Mutating an antibody Fv against TusA

The target is the sulfurtransferase TusA: MATVTPDKTLDTSGLNCPLPVLKTKKALEELQPGQILEVISTDPGSKADIPAFCQRTGHELVEMVEEGGKYIYYIRKKG

The starting Fv has a heavy chain (HC) and a light chain (LC), each numbered sequentially: VH: QVQLVQSGAEVKKPGASVKVSCKAFGYTSTDYAIHWVRQAPGQGLEWVGWIVMLDDLANYAQKFQGRVTMTRDTSISTAYMELSRLRSDDTAVYYCARQLFGRKELDIWGQGTMVTVSS VL: DIQMTQSPSSVSASVGDRVTIACRASESISSYLNWYQQRPGKAPQLLIYAASNLQSGVPSRFSGSGSGTDFTLTINSLQPEDFATYYCQQDYTYPLTFGGGTKLEIK

Predicted complex (target, then binder):
Amino acid sequence: MATVTPDKTLDTSGLNCPLPVLKTKKALEELQPGQILEVISTDPGSKADIPAFCQRTGHELVEMVEEGGKYIYYIRKKG
Amino acid sequence: QVQLVQSGAEVKKPGASVKVSCKAFGYTSTDYAIHWVRQAPGQGLEWVGWIVMLDDLANYAQKFQGRVTMTRDTSISTAYMELSRLRSDDTAVYYCARQLFGRKELDIWGQGTMVTVSS
Amino acid sequence: DIQMTQSPSSVSASVGDRVTIACRASESISSYLNWYQQRPGKAPQLLIYAASNLQSGVPSRFSGSGSGTDFTLTINSLQPEDFATYYCQQDYTYPLTFGGGTKLEIK
């Protein structure tokens, strides 16, 4: 169970990389610093892509939950 | 016909850097990623990383983190891989390969670029 | 990292033979498995994607099967141009990893 409440949810289920990360980047552009984006993916490759994206951009990967074939990421927009 | 054409062979000394190019012909869209895969002489295939042509998003194998930089110039449909602080065990053929958006497989490969690192 | 193990490492066969190459993943990769052919001195070429789908332009004598951890490439009625090295590769997660290869030689 996630311990944070997201400000926005982005469901990328059924999409393969790089699409989950590209859509995540776009969604974060719409948020204010400190807000949390919940990203849902069914692509196992996202487990490498999303953390790498966060490390490179400075956004904080607050929490990751793996449940029922889904990979759910909670990302806080930097600043 | 879509094809990937790579820059020519390079001979480098340990400690130098090499930059390999990979130009797409017959396809001008940016809805793909370029992966880099290397093959040491007589050995198997090793993934180096990938870069998205649409955006500057790249991801590198941990082994190469800090030594590899992948870039692209969409105006000439070209991807680049630069590997720094070369050592003799970086001697290999370096391939670029295309992954179309919505797919995962590497459907088209460049001809390869031999990089030789020797004293 | 997901380790991919191919067997055999080499096989000798004659034109017209049927050859089967095995690939095992160290953990389940569902059907995220590709097969490539590499002729001497050439780049790899995609044969099979997603375990069993034949890439466009690949002869129907090639087929792939399997899911989970165990996968098979089958070549029916070998032709002279099929003598090459074959690699399996998982694209389930990063880093992408390849099997050690199977060299198919003419008997």
């Amino acid at each position: 169970m996630a311990t944070v409440t997201p400000d926005k949810t982005l469901d990328t289920s059924g999409l393969n990389c790089p699409l989950p990360v590209l859509k995540t980047k776009k969604a974060l552009e719409e948020l204010q610093p400190g807000q949390i984006l919940e990203v849902i993916s069914t692509d196992p490759g996202s487990k490498a892509d999303i953390p790498a994206f966060c490390q490179r951009t400075g956004h904080e990967l607050v929490e990751m939950v793996e449940e029922g074939g889904k990979y759910i990421y909670y990302i806080r927009k930097k600043g | 016909q879509v094809q990937l054409v790579q820059s020519g062979a390079e001979v480098k000394k340990p400690g130098a850097s090499v930059k390999v190019s990979c130009k797409a012909f017959g396809y001008t869209s940016t809805d793909y990623a370029i992966h880099w895969v290397r093959q040491a002489p007589g050995q198997g295939l090793e993934w180096v990383g990938w870069i998205v042509m649409l955006d500057d998003l790249a991801n590198y194998a941990q082994k190469f983190q800090g030594r590899v930089t992948m870039t692209r110039d969409t105006s000439i449909s070209t991807a680049y891989m630069e590997l720094s602080r070369l050592r003799s065990d970086d001697t290999a053929v370096y391939y670029c390969a295309r992954q179309l958006f919505g797919r995962k497989e590497l459907d088209i490969w460049g001809q390869g670029t031999m990089v030789t690192v020797s004293s | 990292d997901i380790q991919m193990t191919q067997s055999p490492s080499s096989v000798s066969a004659s034109v017209g033979d049927r050859v089967t190459i095995a690939c095992r993943a160290s953990e389940s990769i569902s059907s995220y498995l590709n097969w490539y052919q590499q002729r001497p001195g050439k780049a790899p070429q995609l044969l099979i994607y997603a375990a069993s789908n034949l890439q466009s332009g690949v002869p129907s004598r090639f087929s792939g099967s399997g899911s989970g951890t165990d996968f098979t490439l089958t070549i029916n009625s070998l032709q002279p141009e099929d003598f090459a090295t074959y690699y399996c590769q998982q694209d389930y997660t990063y880093p992408l990893t390849f099997g050690g290869g199977t060299k198919l030689e003419i008997k």

None of these antibodies has been made or assayed, so every structure and every effect on binding is a prediction.

The first mutant, LC Y92R in CDR-L3, ranks lower than the starting design. LC Tyr92 rests against Pro44 of the target, and its backbone forms a hydrogen bond with the backbone of target Gly45. With arginine there, the complex cannot be modelled reliably, so the new contacts are unknown. Arginine could in principle make the same backbone bond, which suggests that the aromatic ring, a good partner for proline, is what goes missing. The starting sequence remains the working design.

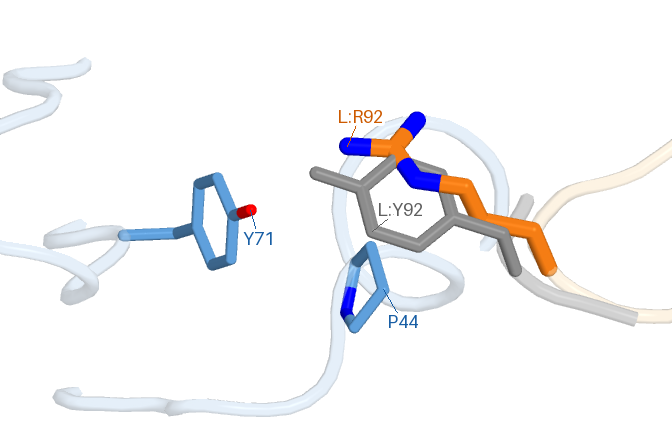
LC Y92R is shown with target Pro44 and Tyr71, with the old side chain in gray, the new one in orange and the target's residues in blue. These views use one predicted model apiece and draw its polar contacts as dashes; some don't hold up in repeat predictions, and the text doesn't count them.

HC L54P, in CDR-H2, is predicted to be helpful and enters the working design. Leucine and proline alike only graze target Leu22, so direct contact does not explain the gain. Nearby, however, HC Leu57 now settles against Leu22. Proline restricts the backbone, and it may hold this loop in a shape that presents its neighbors better.

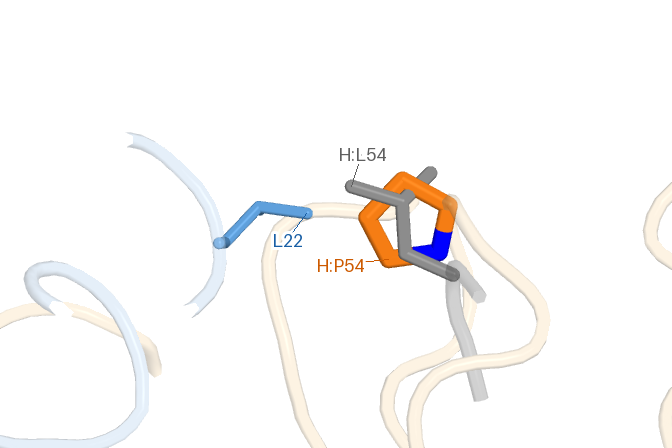
HC L54P is shown with target Leu22.

With HC K104G, in CDR-H3, the design comes out far behind in the prediction. HC Lys104 lies against target Asn16 and forms a salt bridge with target Asp43. Glycine has neither the reach nor the charge to do this, and the mutant has no dependable placement on the target. The lost side chain is a likely cause, though a more flexible loop could contribute. The lysine stays.

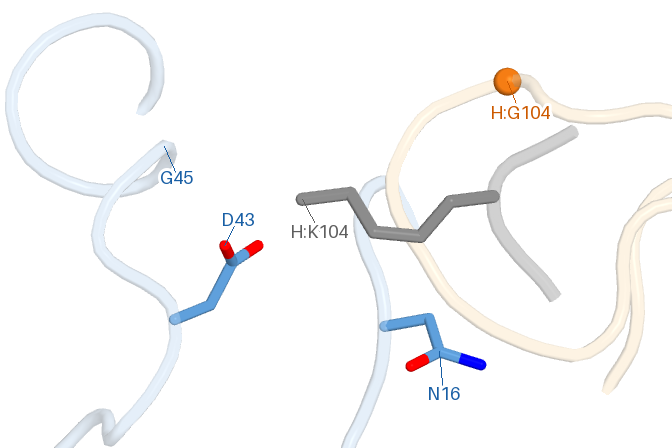
HC K104G appears alongside target Asn16, Asp43 and Gly45.

The CDR-H2 mutation HC W50R ranks higher and is carried forward. The tryptophan leans on target Pro18, whereas the arginine forms a salt bridge with target Asp49. HC Leu57 also picks up contact with target Lys25. A long, positively charged side chain can reach the target's carboxylate from here, and that pairing appears to be worth more than a large ring against the proline.

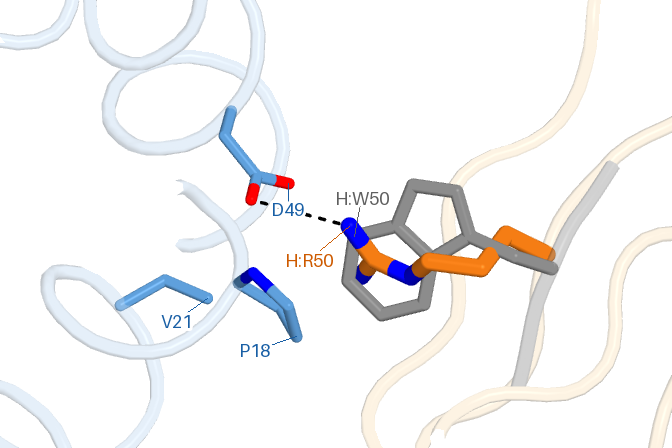
HC W50R is drawn with Pro18, Val21 and Asp49 of the target.

HC D55G, in the same loop, is predicted to be very harmful and is dropped. HC Asp55 sits against target Leu22 and Lys25, both helical residues, and pairs its negative charge with the lysine. The glycine mutant yields no trustworthy model of the complex. It presumably suffers from giving up the packing and the salt bridge together, although their shares cannot be separated.

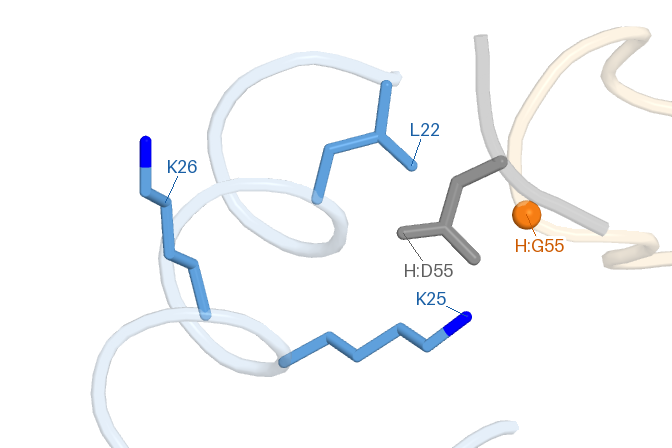
HC D55G is shown with target Leu22, Lys25 and Lys26.

LC Y94K, in CDR-L3, ranks far lower than the working design. The tyrosine covers target Cys17, Ala48 and Asp49. Lysine keeps contact with Ala48 and makes a salt bridge to Asp49, but it leaves Cys17, and HC Leu57 comes away from target Leu22, Lys25 and Phe53. Because HC Arg50 already pairs with Asp49, another positive charge probably adds little, while losing the broad ring may alter how the whole Fv sits. The tyrosine is retained.

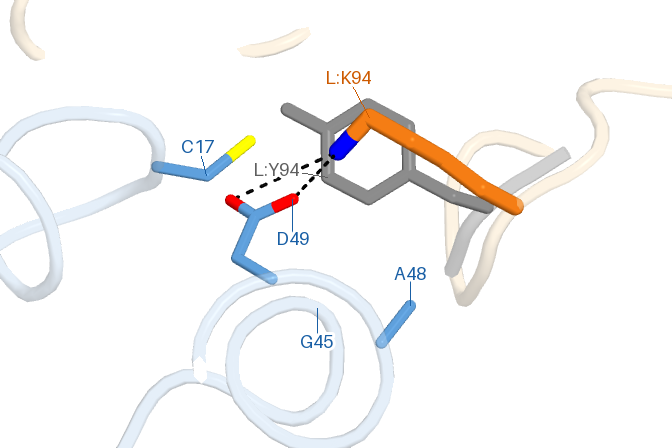
LC Y94K is drawn among target Cys17, Gly45, Ala48 and Asp49.

The mutation HC N59R, in CDR-H2, is predicted to be harmless but brings no clear advantage, so it is not adopted. The asparagine's hydrogen bond to target Asp49 becomes a salt bridge, and the arginine also lies along target Ala48 and Ala52. Elsewhere, HC Arg50 gains contact with target Pro18, while HC Leu57 loses target Lys25. One reading is that the added packing is offset by the cost of crowding another positive charge around Asp49.

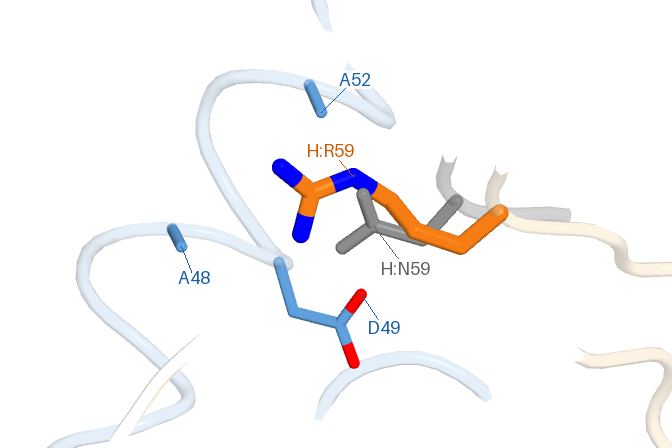
HC N59R is shown with target Ala48, Asp49 and Ala52.

At the same position, HC N59F comes out ahead in the prediction and becomes part of the working design. Phenylalanine gives up the asparagine's hydrogen bond and lays its ring across target Ala48, Asp49 and Ala52. The small alanine side chains offer a shallow nonpolar surface that suits a flat ring. Arginine reaches those alanines too, so the advantage of phenylalanine may be that it covers them without bringing extra charge.

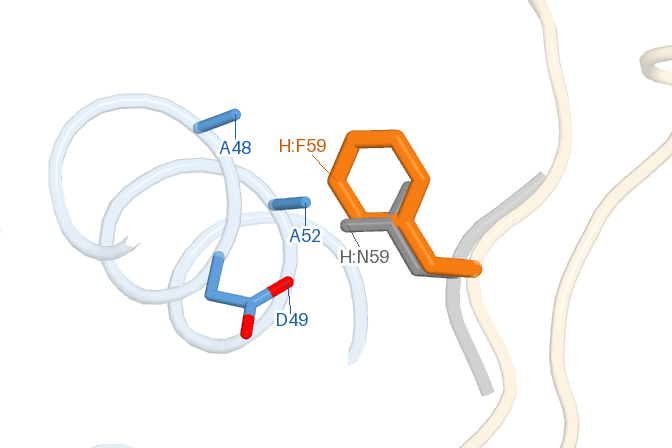
HC N59F is shown with target Ala48, Asp49 and Ala52.

HC R50W, which restores the original CDR-H2 residue, ranks far lower. The tryptophan returns to target Pro18, and the salt bridge to target Asp49 disappears. With phenylalanine now at HC position 59, that aspartate also lacks its former hydrogen bond from asparagine. A carboxylate covered by rings and short of polar partners is generally costly, which could explain the size of the drop. HC Arg50 stays.

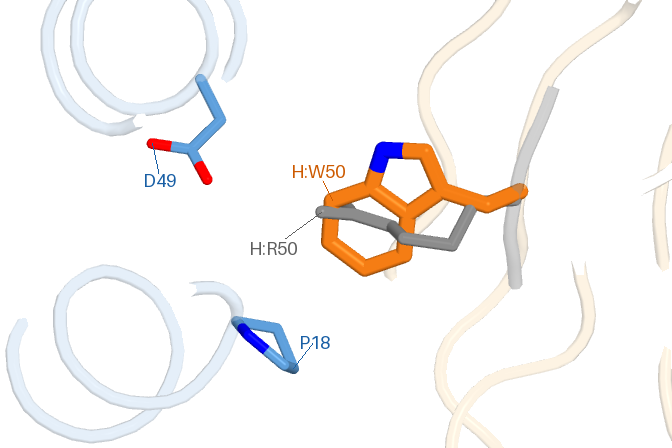
HC R50W appears with target Pro18 and Asp49.

In CDR-H3, HC F101H is predicted to be very harmful and is set aside. HC Phe101 contacts a hydrophobic patch formed by target Pro18, Leu19 and Leu22. Histidine still meets Pro18 and Leu19 but not Leu22, and LC Tyr94 loses a contact with target Gly45. These changes look modest for so large a penalty. The likelier explanation is chemical: a smaller, polar ring sheds water less readily and is a poorer match for this nonpolar surface.

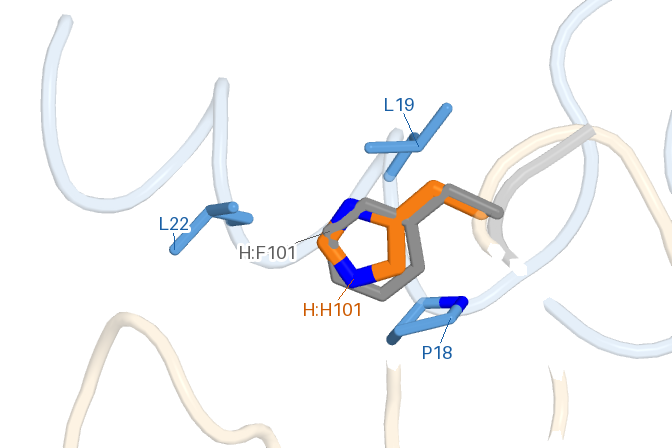
HC F101H is drawn with target Pro18, Leu19 and Leu22.

HC F101P, at the same site, comes out far behind as well. No reliable bound arrangement emerges, so the proline's contacts cannot be read. Its compact ring is unlikely to cover the patch around target Pro18 and Leu19 as phenylalanine does, and it may also bend the loop. Taken with the histidine mutant, this suggests a need for both size and nonpolar character. The working design keeps HC Phe101.

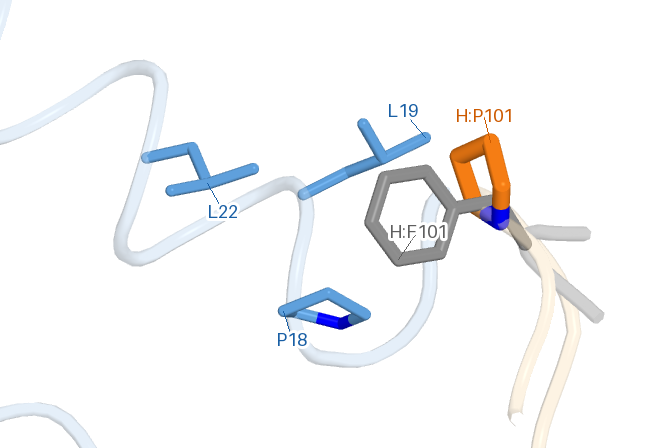
HC F101P is drawn with target Pro18, Leu19 and Leu22.

Further along CDR-H3, HC E105P ranks far lower and is discarded. Neither glutamate nor proline touches the target consistently, but the contacts around them shift. HC Gln99 loses its hydrogen bond to the backbone of target Cys17, while target Asn16 loses both a backbone hydrogen bond from HC Gly102 and the packing of HC Lys104. HC Arg103 moves in against Asn16 and forms a salt bridge with target Asp43, evidently without making up the difference. Proline seems to distort the loop from a position outside the interface.

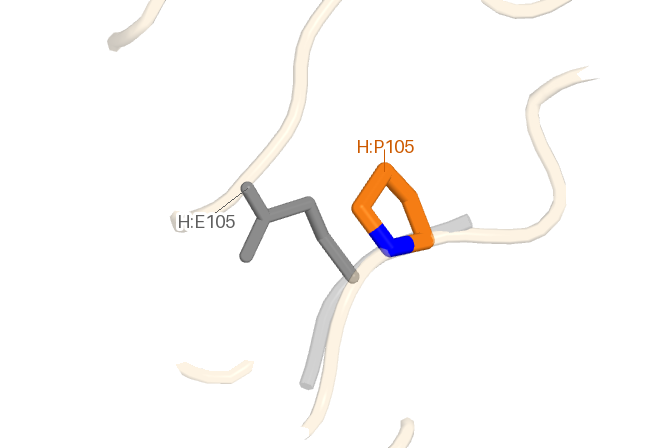
HC E105P is shown with no target residue near enough to be drawn.

HC G102D, also in CDR-H3, is predicted to be helpful, and the working design takes it on. Aspartate keeps the backbone hydrogen bond that glycine makes to target Asn16, and the backbone of HC Phe101 now bonds to Asn16 too. In CDR-H2, HC Phe59 takes over contact with target Val21 from HC Leu57 and leaves target Ala48. The new carboxylate has no evident partner on the target, so the benefit may come from steadying the loop with a residue less flexible than glycine.

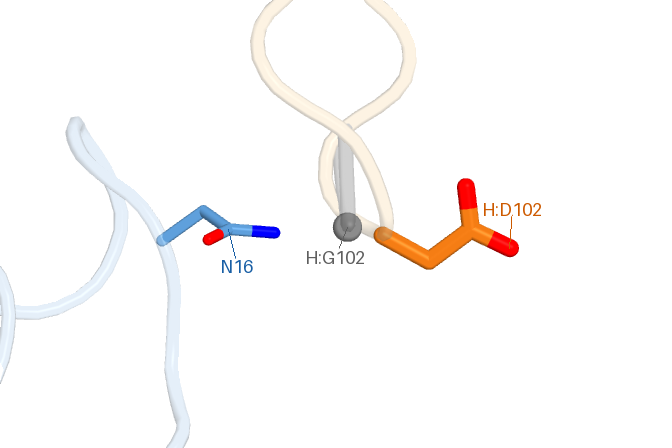
HC G102D appears with target Asn16.

Back in CDR-H2, HC R50S comes out far behind in the prediction and is not kept. The model cannot settle on how this mutant meets the target. Serine is polar, but it is short and uncharged and cannot reproduce the arginine's salt bridge to target Asp49. Polarity alone is apparently insufficient here.

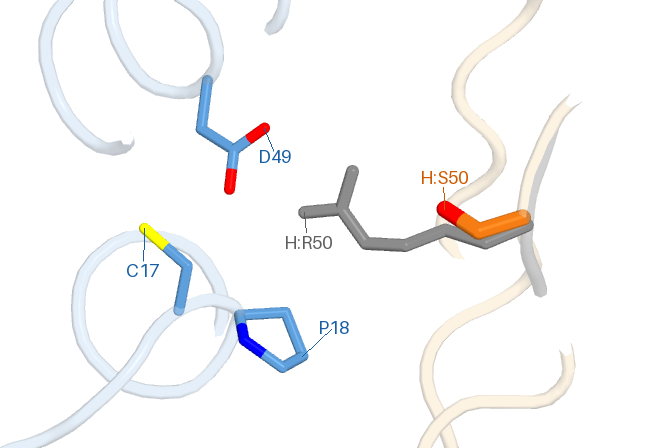
HC R50S, overlaid on the earlier design's pose, is shown with target Cys17, Pro18 and Asp49.

HC R50W, tried now with HC Asp102 present, again ranks far lower. As before, contact with target Pro18 replaces the salt bridge to target Asp49. Target Val21 passes from HC Phe59 back to HC Leu57, and HC Phe101 gains contact with target Leu22 but loses its backbone hydrogen bond to target Asn16. Neither a small polar residue nor a large aromatic one substitutes for arginine, which points to its charge and reach as the useful properties. The arginine remains.

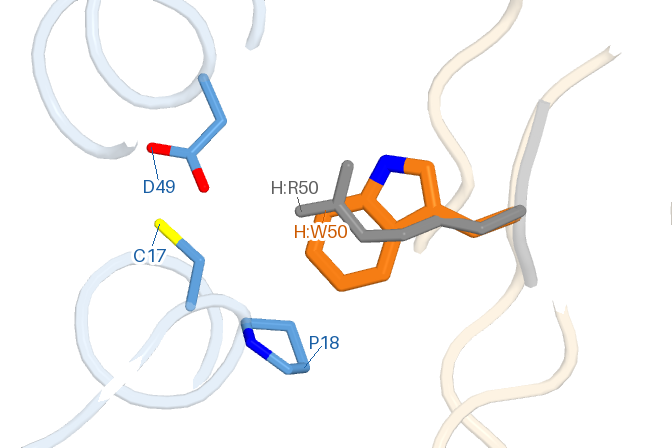
HC R50W is shown with target Cys17, Pro18 and Asp49.

The CDR-H2 mutation HC L57E is predicted to be very harmful, so the leucine is kept. HC Leu57 nestles against target Leu22, Lys25 and Phe53. Glutamate preserves those contacts and adds salt bridges to target Lys25 and Arg56. HC Val52 and HC Phe101 gain contact with Leu22, while HC Lys104 loses its packing against target Asp43 and LC Tyr94 leaves target Gly45. The contacts alone do not account for the large drop. Plausibly, burying a carboxylate beside leucine and phenylalanine costs more than the salt bridges return.

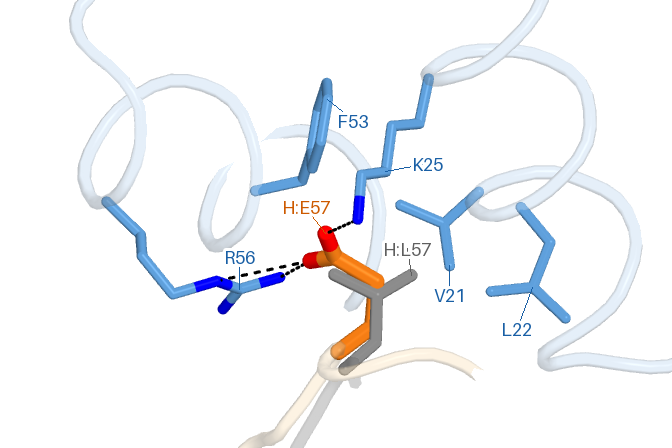
HC L57E is drawn among target Val21, Leu22, Lys25, Phe53 and Arg56.

The best design overall carries HC W50R, L54P, N59F and G102D with an unchanged LC, and it ranks far higher than the start, with a confidently predicted interface.

Its sequence is: VH: QVQLVQSGAEVKKPGASVKVSCKAFGYTSTDYAIHWVRQAPGQGLEWVGRIVMPDDLAFYAQKFQGRVTMTRDTSISTAYMELSRLRSDDTAVYYCARQLFDRKELDIWGQGTMVTVSS VL: DIQMTQSPSSVSASVGDRVTIACRASESISSYLNWYQQRPGKAPQLLIYAASNLQSGVPSRFSGSGSGTDFTLTINSLQPEDFATYYCQQDYTYPLTFGGGTKLEIK

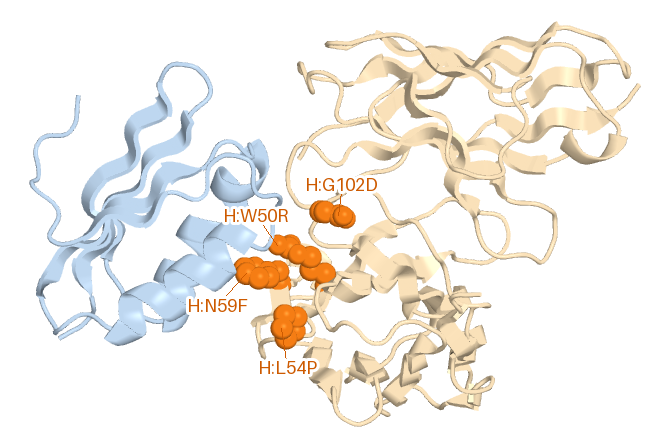
The whole final complex is shown with the target in pale blue, the binder in pale orange and the side chains that differ from the start as orange spheres.

Against TusA, the predictions favor a binder with well-placed complementary charges: arginine at HC 50 for target Asp49, lysine at HC 104 for target Asp43, and aspartate at HC 55 for target Lys25. Around these they favor sizeable nonpolar or aromatic side chains. HC Phe101 covers target Pro18 and Leu19, HC Leu57 meets target Leu22 and Phe53, and HC Phe59 lies over target Val21, Asp49 and Ala52. Tyrosine is preferred to the basic residues tried at LC 92, against target Pro44, and at LC 94, against target Cys17, Gly45 and Ala48.

The predictions also favor proline at HC 54 and aspartate at HC 102, probably for loop shape, along with a CDR-H3 that keeps its hydrogen bonds to target Asn16 and Cys17. They argue against stripping out the paired charges, putting proline at HC 101 or 105, and placing polar or charged groups on the hydrophobic patches. In these models, a new salt bridge is a poor trade for the leucine at HC 57 or the tyrosine at LC 94.